Q: The target is the archaeal cell division protein SepF, with the sequence MELEKLTGVEESLRKVIDRILGGKKPAPASPPEMYLKAIPLRTYEDVDIIKSEVRAGNIVITNVSPLAKRSIEDVKRAISELSEYMTLLEGDIARLGEERVVLTPKNVKIWRGEAKKEG

The starting minibinder is SEEEKKKFREKILKTMENLSPELVELIKSFLKALKEDPEYGITPEEGARILVAEIWFHYKEELEEVFKDEEEERKEHNELVKEFLKMFLN

A: Every structure and every verdict on binding here comes from computation, with nothing measured.

Q: What does D37L/K60P/E73Y/H77M do?

A: It is predicted to be strongly deleterious, with no reliable binding pose. In the starting binder, Asp37 and Lys60 form salt bridges with target Lys24 and Glu84, while Glu73 and His77 rest against target Leu88. Both bridging charges disappear, and proline at 60 may also disrupt helix 3.

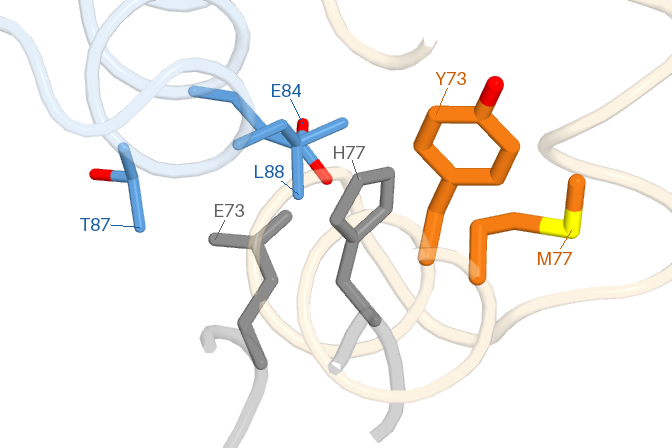
E73Y/H77M overlaid on the parent pose near target Glu84, Thr87 and Leu88, with old side chains gray, new ones orange and target residues blue. Here and below, any dashes link polar atoms that lie close in one sampled model; the text goes by what most predictions agree on, which may be fewer bonds.

Q: How does D37Q/L51W/W56Y/K60H fare?

A: The predicted effect is strongly negative, and the binder cannot be placed with confidence. Its Leu51 normally fits against target Leu13, Val16 and Ile17, where tryptophan may be too bulky. Binder Trp56 also hydrogen-bonds to target Glu84 and covers Leu88, contacts that tyrosine might not reproduce.

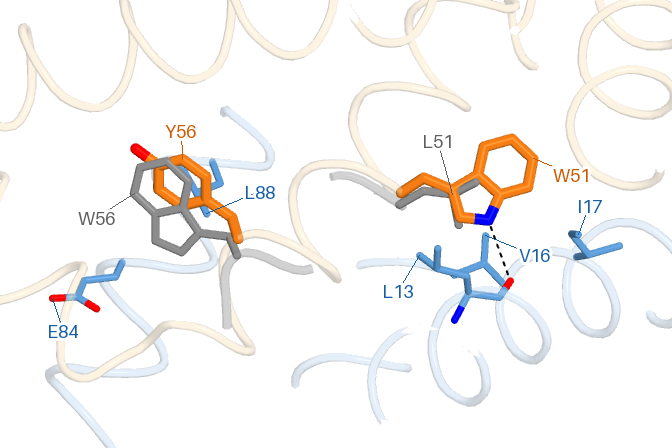
L51W/W56Y with target Leu13, Val16, Ile17, Glu84 and Leu88.

Q: What about H58K/E70Q?

A: This variant is predicted to bind better and becomes the parent sequence. In helix 3, Lys58 keeps the backbone hydrogen bond to target Lys5 and the packing on Val9, but gives up histidine's hydrogen bonds to target Gly8 and Ser12. In helix 4, Gln70 retains the hydrogen bond to target Thr87 and adds one to Ser83. Binder Glu61 also no longer sits close to target Glu81. Less crowding of negative charge may help, though neither mutation can be credited alone.

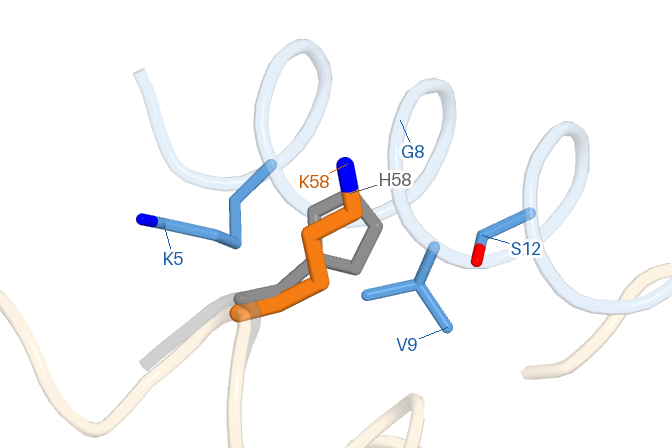
H58K with target Lys5, Gly8, Val9 and Ser12.

Q: What happens with E22R/F30Q?

A: A large loss is predicted, without a dependable pose. Both positions lie in binder helix 2. Glu22 only grazes target Arg14, but Phe30 covers target Ile17, Ile20 and Leu21. Glutamine is probably too polar for that patch, and arginine at 22 could repel target Arg14.

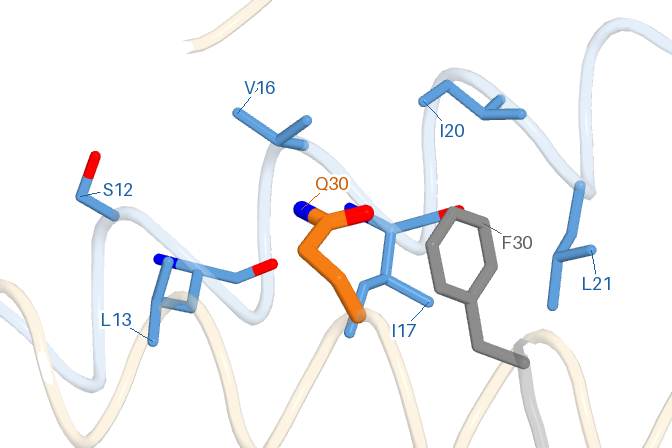
F30Q overlaid on the parent pose near target Ile17, Ile20 and Leu21.

Q: And F30M/I42T?

A: It is expected to reduce affinity sharply, and no convincing complex emerges. Binder Phe30 and the loop residue Ile42 both touch target Ile20. Methionine is nonpolar but lacks the broad ring, and threonine is smaller and more polar than isoleucine, so together they may leave the patch poorly covered.

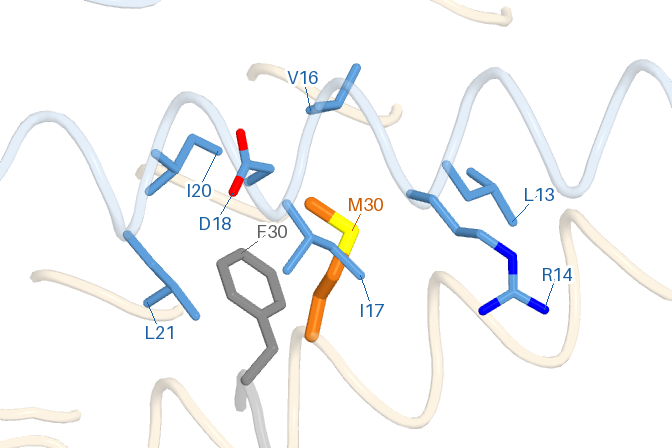
F30M overlaid on the parent pose near target Ile17, Ile20 and Leu21.

Q: What is the outcome for R49K/Q70R?

A: It is predicted to be neutral, so the parent sequence stays. Binder Lys49 keeps the salt bridge to target Glu90, but loses arginine's hydrogen bond to the Leu88 backbone and its packing on Leu88 and Leu89, and sits near the like-charged target Lys106. Binder Arg70 still hydrogen-bonds to target Ser83 and lies against Glu84 and Thr87. Both positions seem to allow some latitude, unless the two effects cancel.

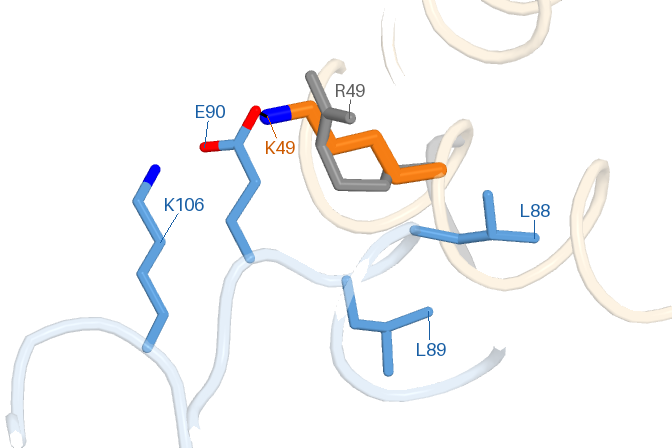
R49K with target Leu88, Leu89, Glu90 and Lys106.

Q: How about L23R/A53F/I55F/H77V?

A: This one is predicted to bind far worse, and its placement is uncertain. Binder Leu23 lies against target Glu10, Leu13 and Arg14, so arginine would bring a charge beside both a hydrophobic residue and another arginine. Binder Ala53 and Ile55 meet target Leu88 and Leu13, respectively, where phenylalanines may not fit. Valine cannot make the side-chain hydrogen bond that binder His77 offers the target Leu88 backbone.

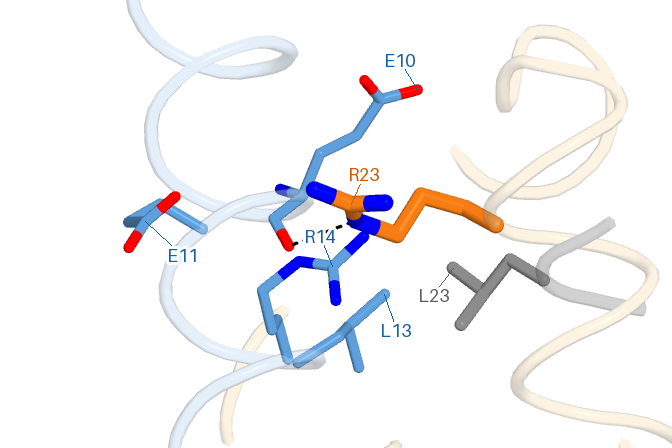
L23R with target Glu10, Glu11, Leu13 and Arg14.

Q: What does E54Y/H77E give?

A: The prediction is a large loss, with no trustworthy pose. Binder Glu54, in helix 3, packs against target Leu13 and Val16 while forming a salt bridge with Arg55 and a hydrogen bond with Tyr85. Tyrosine removes that charge and adds bulk. At binder position 77, glutamate cannot donate a hydrogen bond as histidine can.

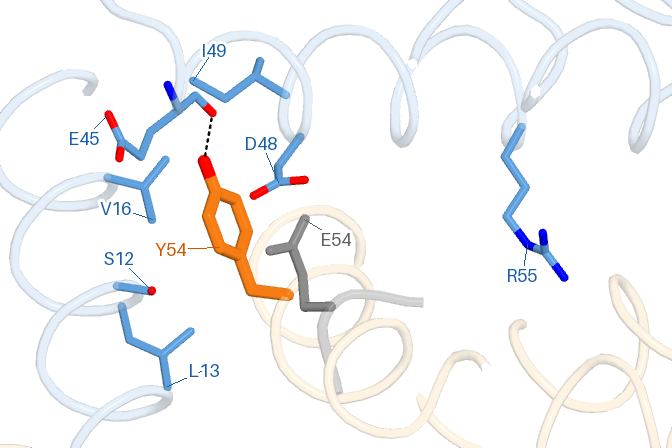
E54Y with target Ser12, Leu13, Val16 and Arg55.

Q: What comes of R49P/K60Q/E62D/N78Q?

A: The predicted effect is heavily negative, and the complex is unresolved. Proline at 49 removes the charge paired with target Glu90 and probably distorts binder helix 3. Gln60 cannot keep the salt bridge to target Glu84, and the shorter Asp62 may struggle to reach target Lys5. Binder Asn78 has only a glancing contact with target Glu90 to lose.

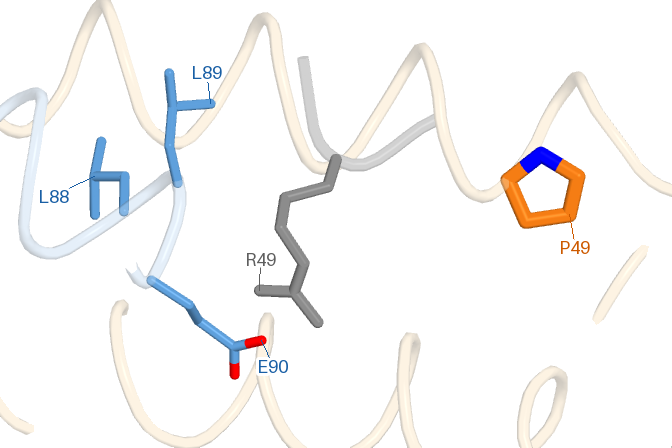
R49P overlaid on the parent pose near target Leu88, Leu89 and Glu90.

Q: And I42A/I55H/F57L/K60E?

A: Affinity is expected to fall steeply, with no firm pose. Alanine at 42 offers little to target Ile20, histidine at 55 puts a polar ring by target Leu13, and glutamate at 60 turns attraction to target Glu84 into likely repulsion. Binder Phe57 lies against target Glu81, Glu84, Tyr85 and Leu88, but the effect of leucine there cannot be separated from the rest.

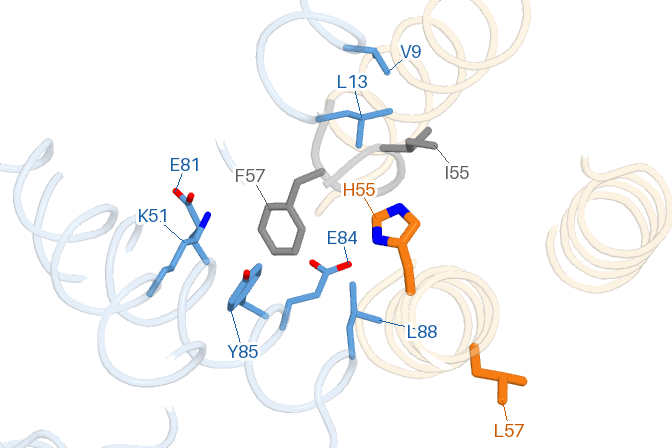
F57L/I55H overlaid on the parent pose near target Leu13, Glu81, Glu84, Tyr85 and Leu88.

Q: How does L26I/D37N/Y40A/L51S turn out?

A: It is predicted to be highly deleterious, and no pose is credible. Serine at 51 strips nonpolar cover from target Leu13, Val16 and Ile17, while alanine removes the ring that binder Tyr40 lays against target Leu21. Those seem likelier causes than the subtler changes at binder Leu26, beside target Ile17, and Asp37, beside target Lys24.

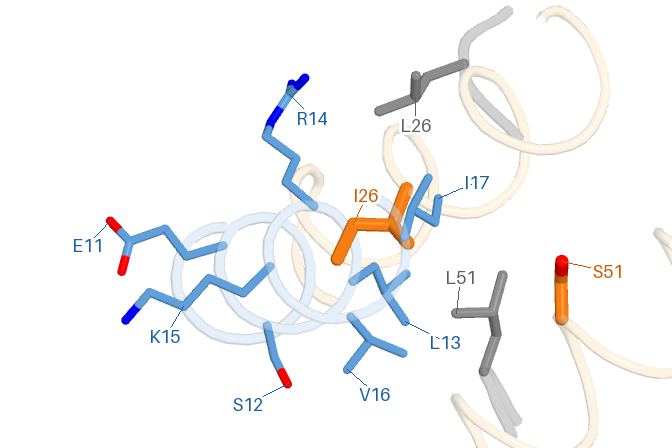
L26I/L51S overlaid on the parent pose near target Leu13, Val16 and Ile17.

Q: What about L26F/F30M/I42Y/E54R?

A: Much worse binding is predicted, with the binder's position left in doubt. Arginine at 54 would face target Arg55, replacing a salt bridge with like charges. The other mutations reshape the binder surface that meets target Ile17, Ile20 and Leu21, where fit may matter as much as hydrophobicity.

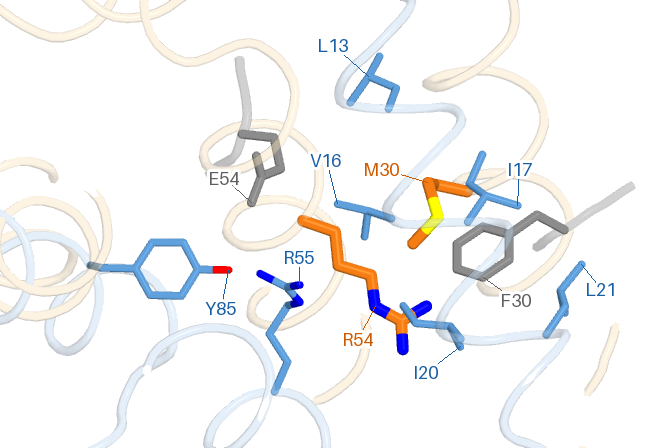
E54R/F30M overlaid on the parent pose near target Ile17, Ile20, Leu21, Arg55 and Tyr85.

Q: What does L26I/I27Y do?

A: It brings a large predicted loss and no reliable complex. In helix 2, Leu26 contacts target Ile17, while Ile27 only brushes target Leu13 and Ile17. These modest contacts do not explain so large a drop. Tyrosine might crowd the interface or the binder's own core.

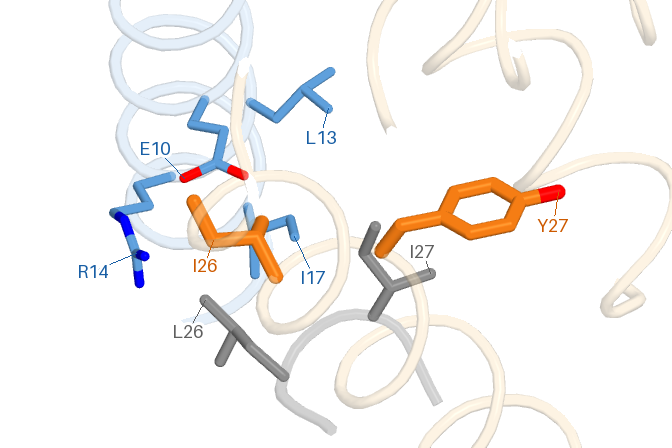
L26I/I27Y overlaid on the parent pose near target Leu13 and Ile17.

Q: And D37E/I55F/F57Y/H77Y?

A: The variant is predicted to bind far worse, without a settled pose. Glutamate keeps the charge at binder position 37, but the other mutations enlarge side chains facing target Leu13, Tyr85 and Leu88. Crowding is plausible, although no single mutation is isolated.

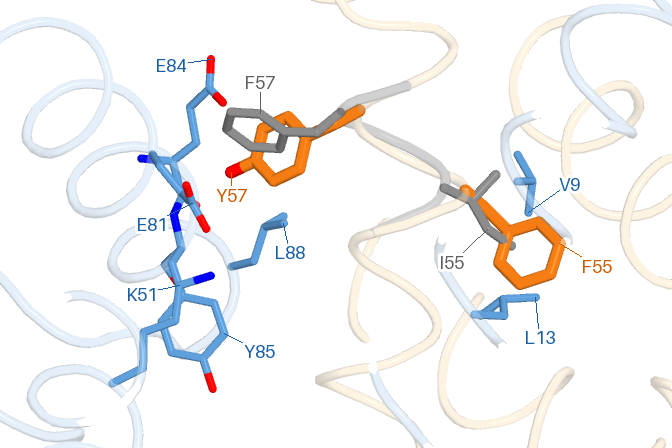
F57Y/I55F with target Leu13, Glu81, Glu84, Tyr85 and Leu88.

Q: How does A33K/D37N/F57E/E73M fare?

A: It is expected to enhance affinity greatly and becomes the parent sequence. Binder Glu57 gives up much of phenylalanine's packing, but stays against target Tyr85 and gains a salt bridge with Lys51, despite nearby Glu81. Binder Met73 removes a negative charge beside target Glu84 and packs against Glu84, Thr87 and Leu88. Binder Lys33 reaches target Leu21, which alanine scarcely touched.

Binder Asn37 trades the salt bridge to target Lys24 for contact with Ala27, and binder Glu39 and Tyr40 gain contacts along that target loop, at Ala27, Pro28 and Ser30. Binder Trp56 loses its hydrogen bond to target Glu84. Better charge matching and wider loop contact probably outweigh the losses, but the credit belongs to the set.

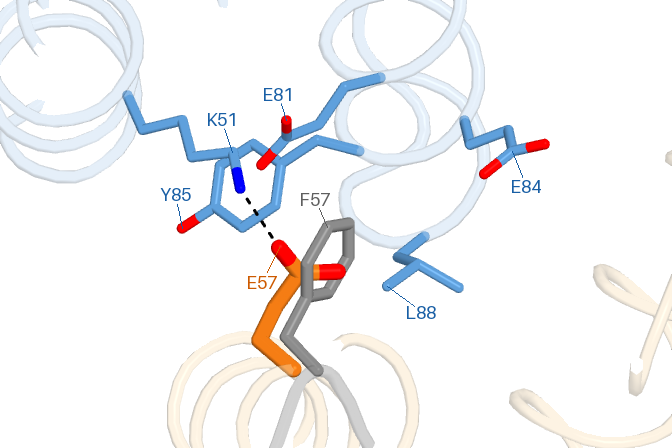
F57E with target Lys51, Glu81, Glu84, Tyr85 and Leu88.

Q: What happens with N18F/E45Q/E54V/E62H?

A: The predicted effect is strongly negative. Binder Val54 still packs against target Leu13 and Val16, but loses the salt bridge to Arg55 and the hydrogen bonds to Ser12 and Tyr85. Binder Gln45 and His62 lose salt bridges to target Lys106 and Lys5, although binder Glu61 picks up Lys5. Binder Phe18, like the asparagine before it, hardly meets the target. The lost polar contacts probably account for much of the drop.

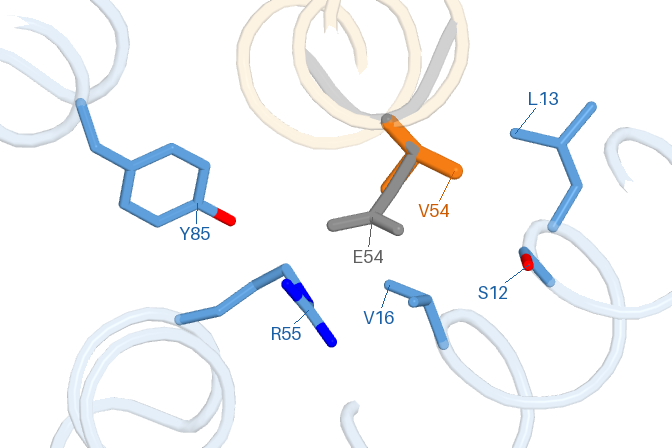
E54V with target Ser12, Leu13, Val16, Arg55 and Tyr85.

Q: And E54Q/R74V?

A: A large loss is predicted, with no dependable pose. Glutamine has nearly the shape of binder Glu54 but no charge to pair with target Arg55, which suggests that the charge matters. However, valine also shortens binder Arg74, which rests on target Thr87, and could weaken helix 4.

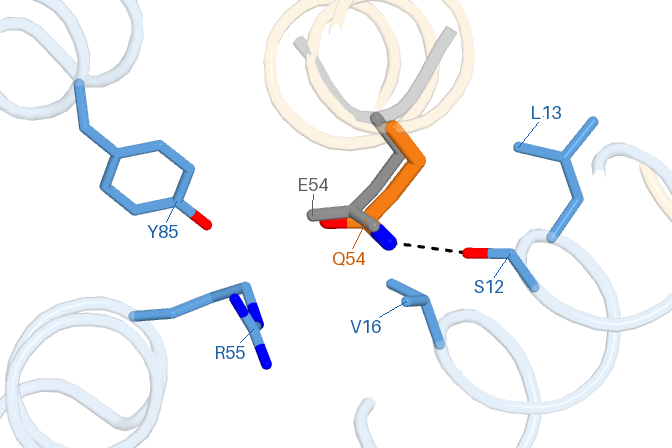
E54Q with target Ser12, Leu13, Val16, Arg55 and Tyr85.

Q: What about L26I/E39D/R49L/Q70E?

A: It is predicted to be markedly deleterious. Binder Leu49 still touches target Leu89 and Glu90, but loses the Glu90 salt bridge and the hydrogen bond to the Leu88 backbone. The shorter binder Asp39 barely reaches the target loop, and binder Asn37 and Tyr40 lose their contacts there too. Binder Glu70 loses the hydrogen bond to target Ser83, while Ile26 stays against target Ile17. The lost salt bridge and loosened loop are plausible causes.

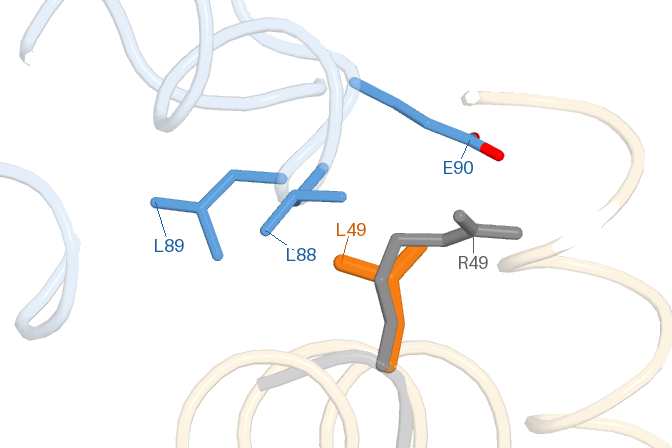
R49L with target Leu88, Leu89 and Glu90.

Q: Which design is best overall?

A: The one carrying H58K/E70Q and A33K/D37N/F57E/E73M, which has a confidently modelled interface and is predicted to bind far better than the start.

Its sequence is SEEEKKKFREKILKTMENLSPELVELIKSFLKKLKENPEYGITPEEGARILVAEIWEKYKEELEEVFKDQEEMRKEHNELVKEFLKMFLN

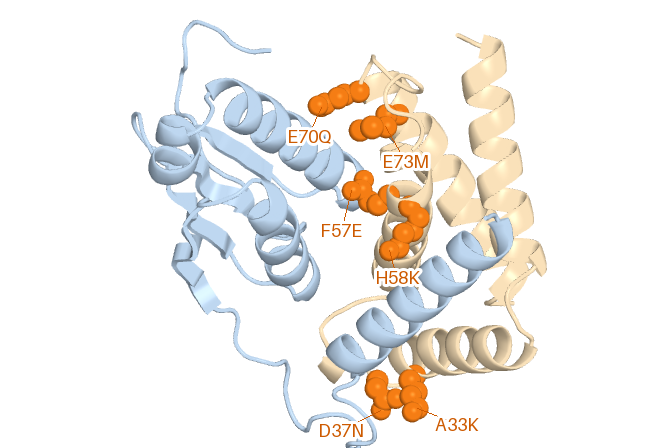
The final complex, with the target pale blue, the binder pale orange and side chains that differ from the start shown as orange spheres.

Q: What does this target want from a binder?

A: The predictions favor close-fitting nonpolar side chains along the target helix bearing Leu13, Val16, Ile17, Ile20 and Leu21, supplied by binder Leu23, Leu26, Phe30, Ile42, Leu51 and Ile55. A second patch around target Leu88 takes binder Ala53, Trp56, Met73 and His77, while binder Asn37, Glu39 and Tyr40 meet the target loop from Ala27 to Ser30.

Around these patches, the models favor matched charges: binder Glu54 with target Arg55, Glu57 with Lys51, Lys60 with Glu84, Glu62 with Lys5, and arginine or lysine at 49 with Glu90. The best design also has Lys58 against target Val9 and uncharged residues at 70 and 73, near target Ser83 and Glu84.

Since mutations always come in groups, the cautions are inferences. The predictions argue against removing the negative charge at binder position 54, putting proline in helix 3, and making the nonpolar contact residues at 23, 30, 42, 51 and 55 polar, much smaller or much bulkier.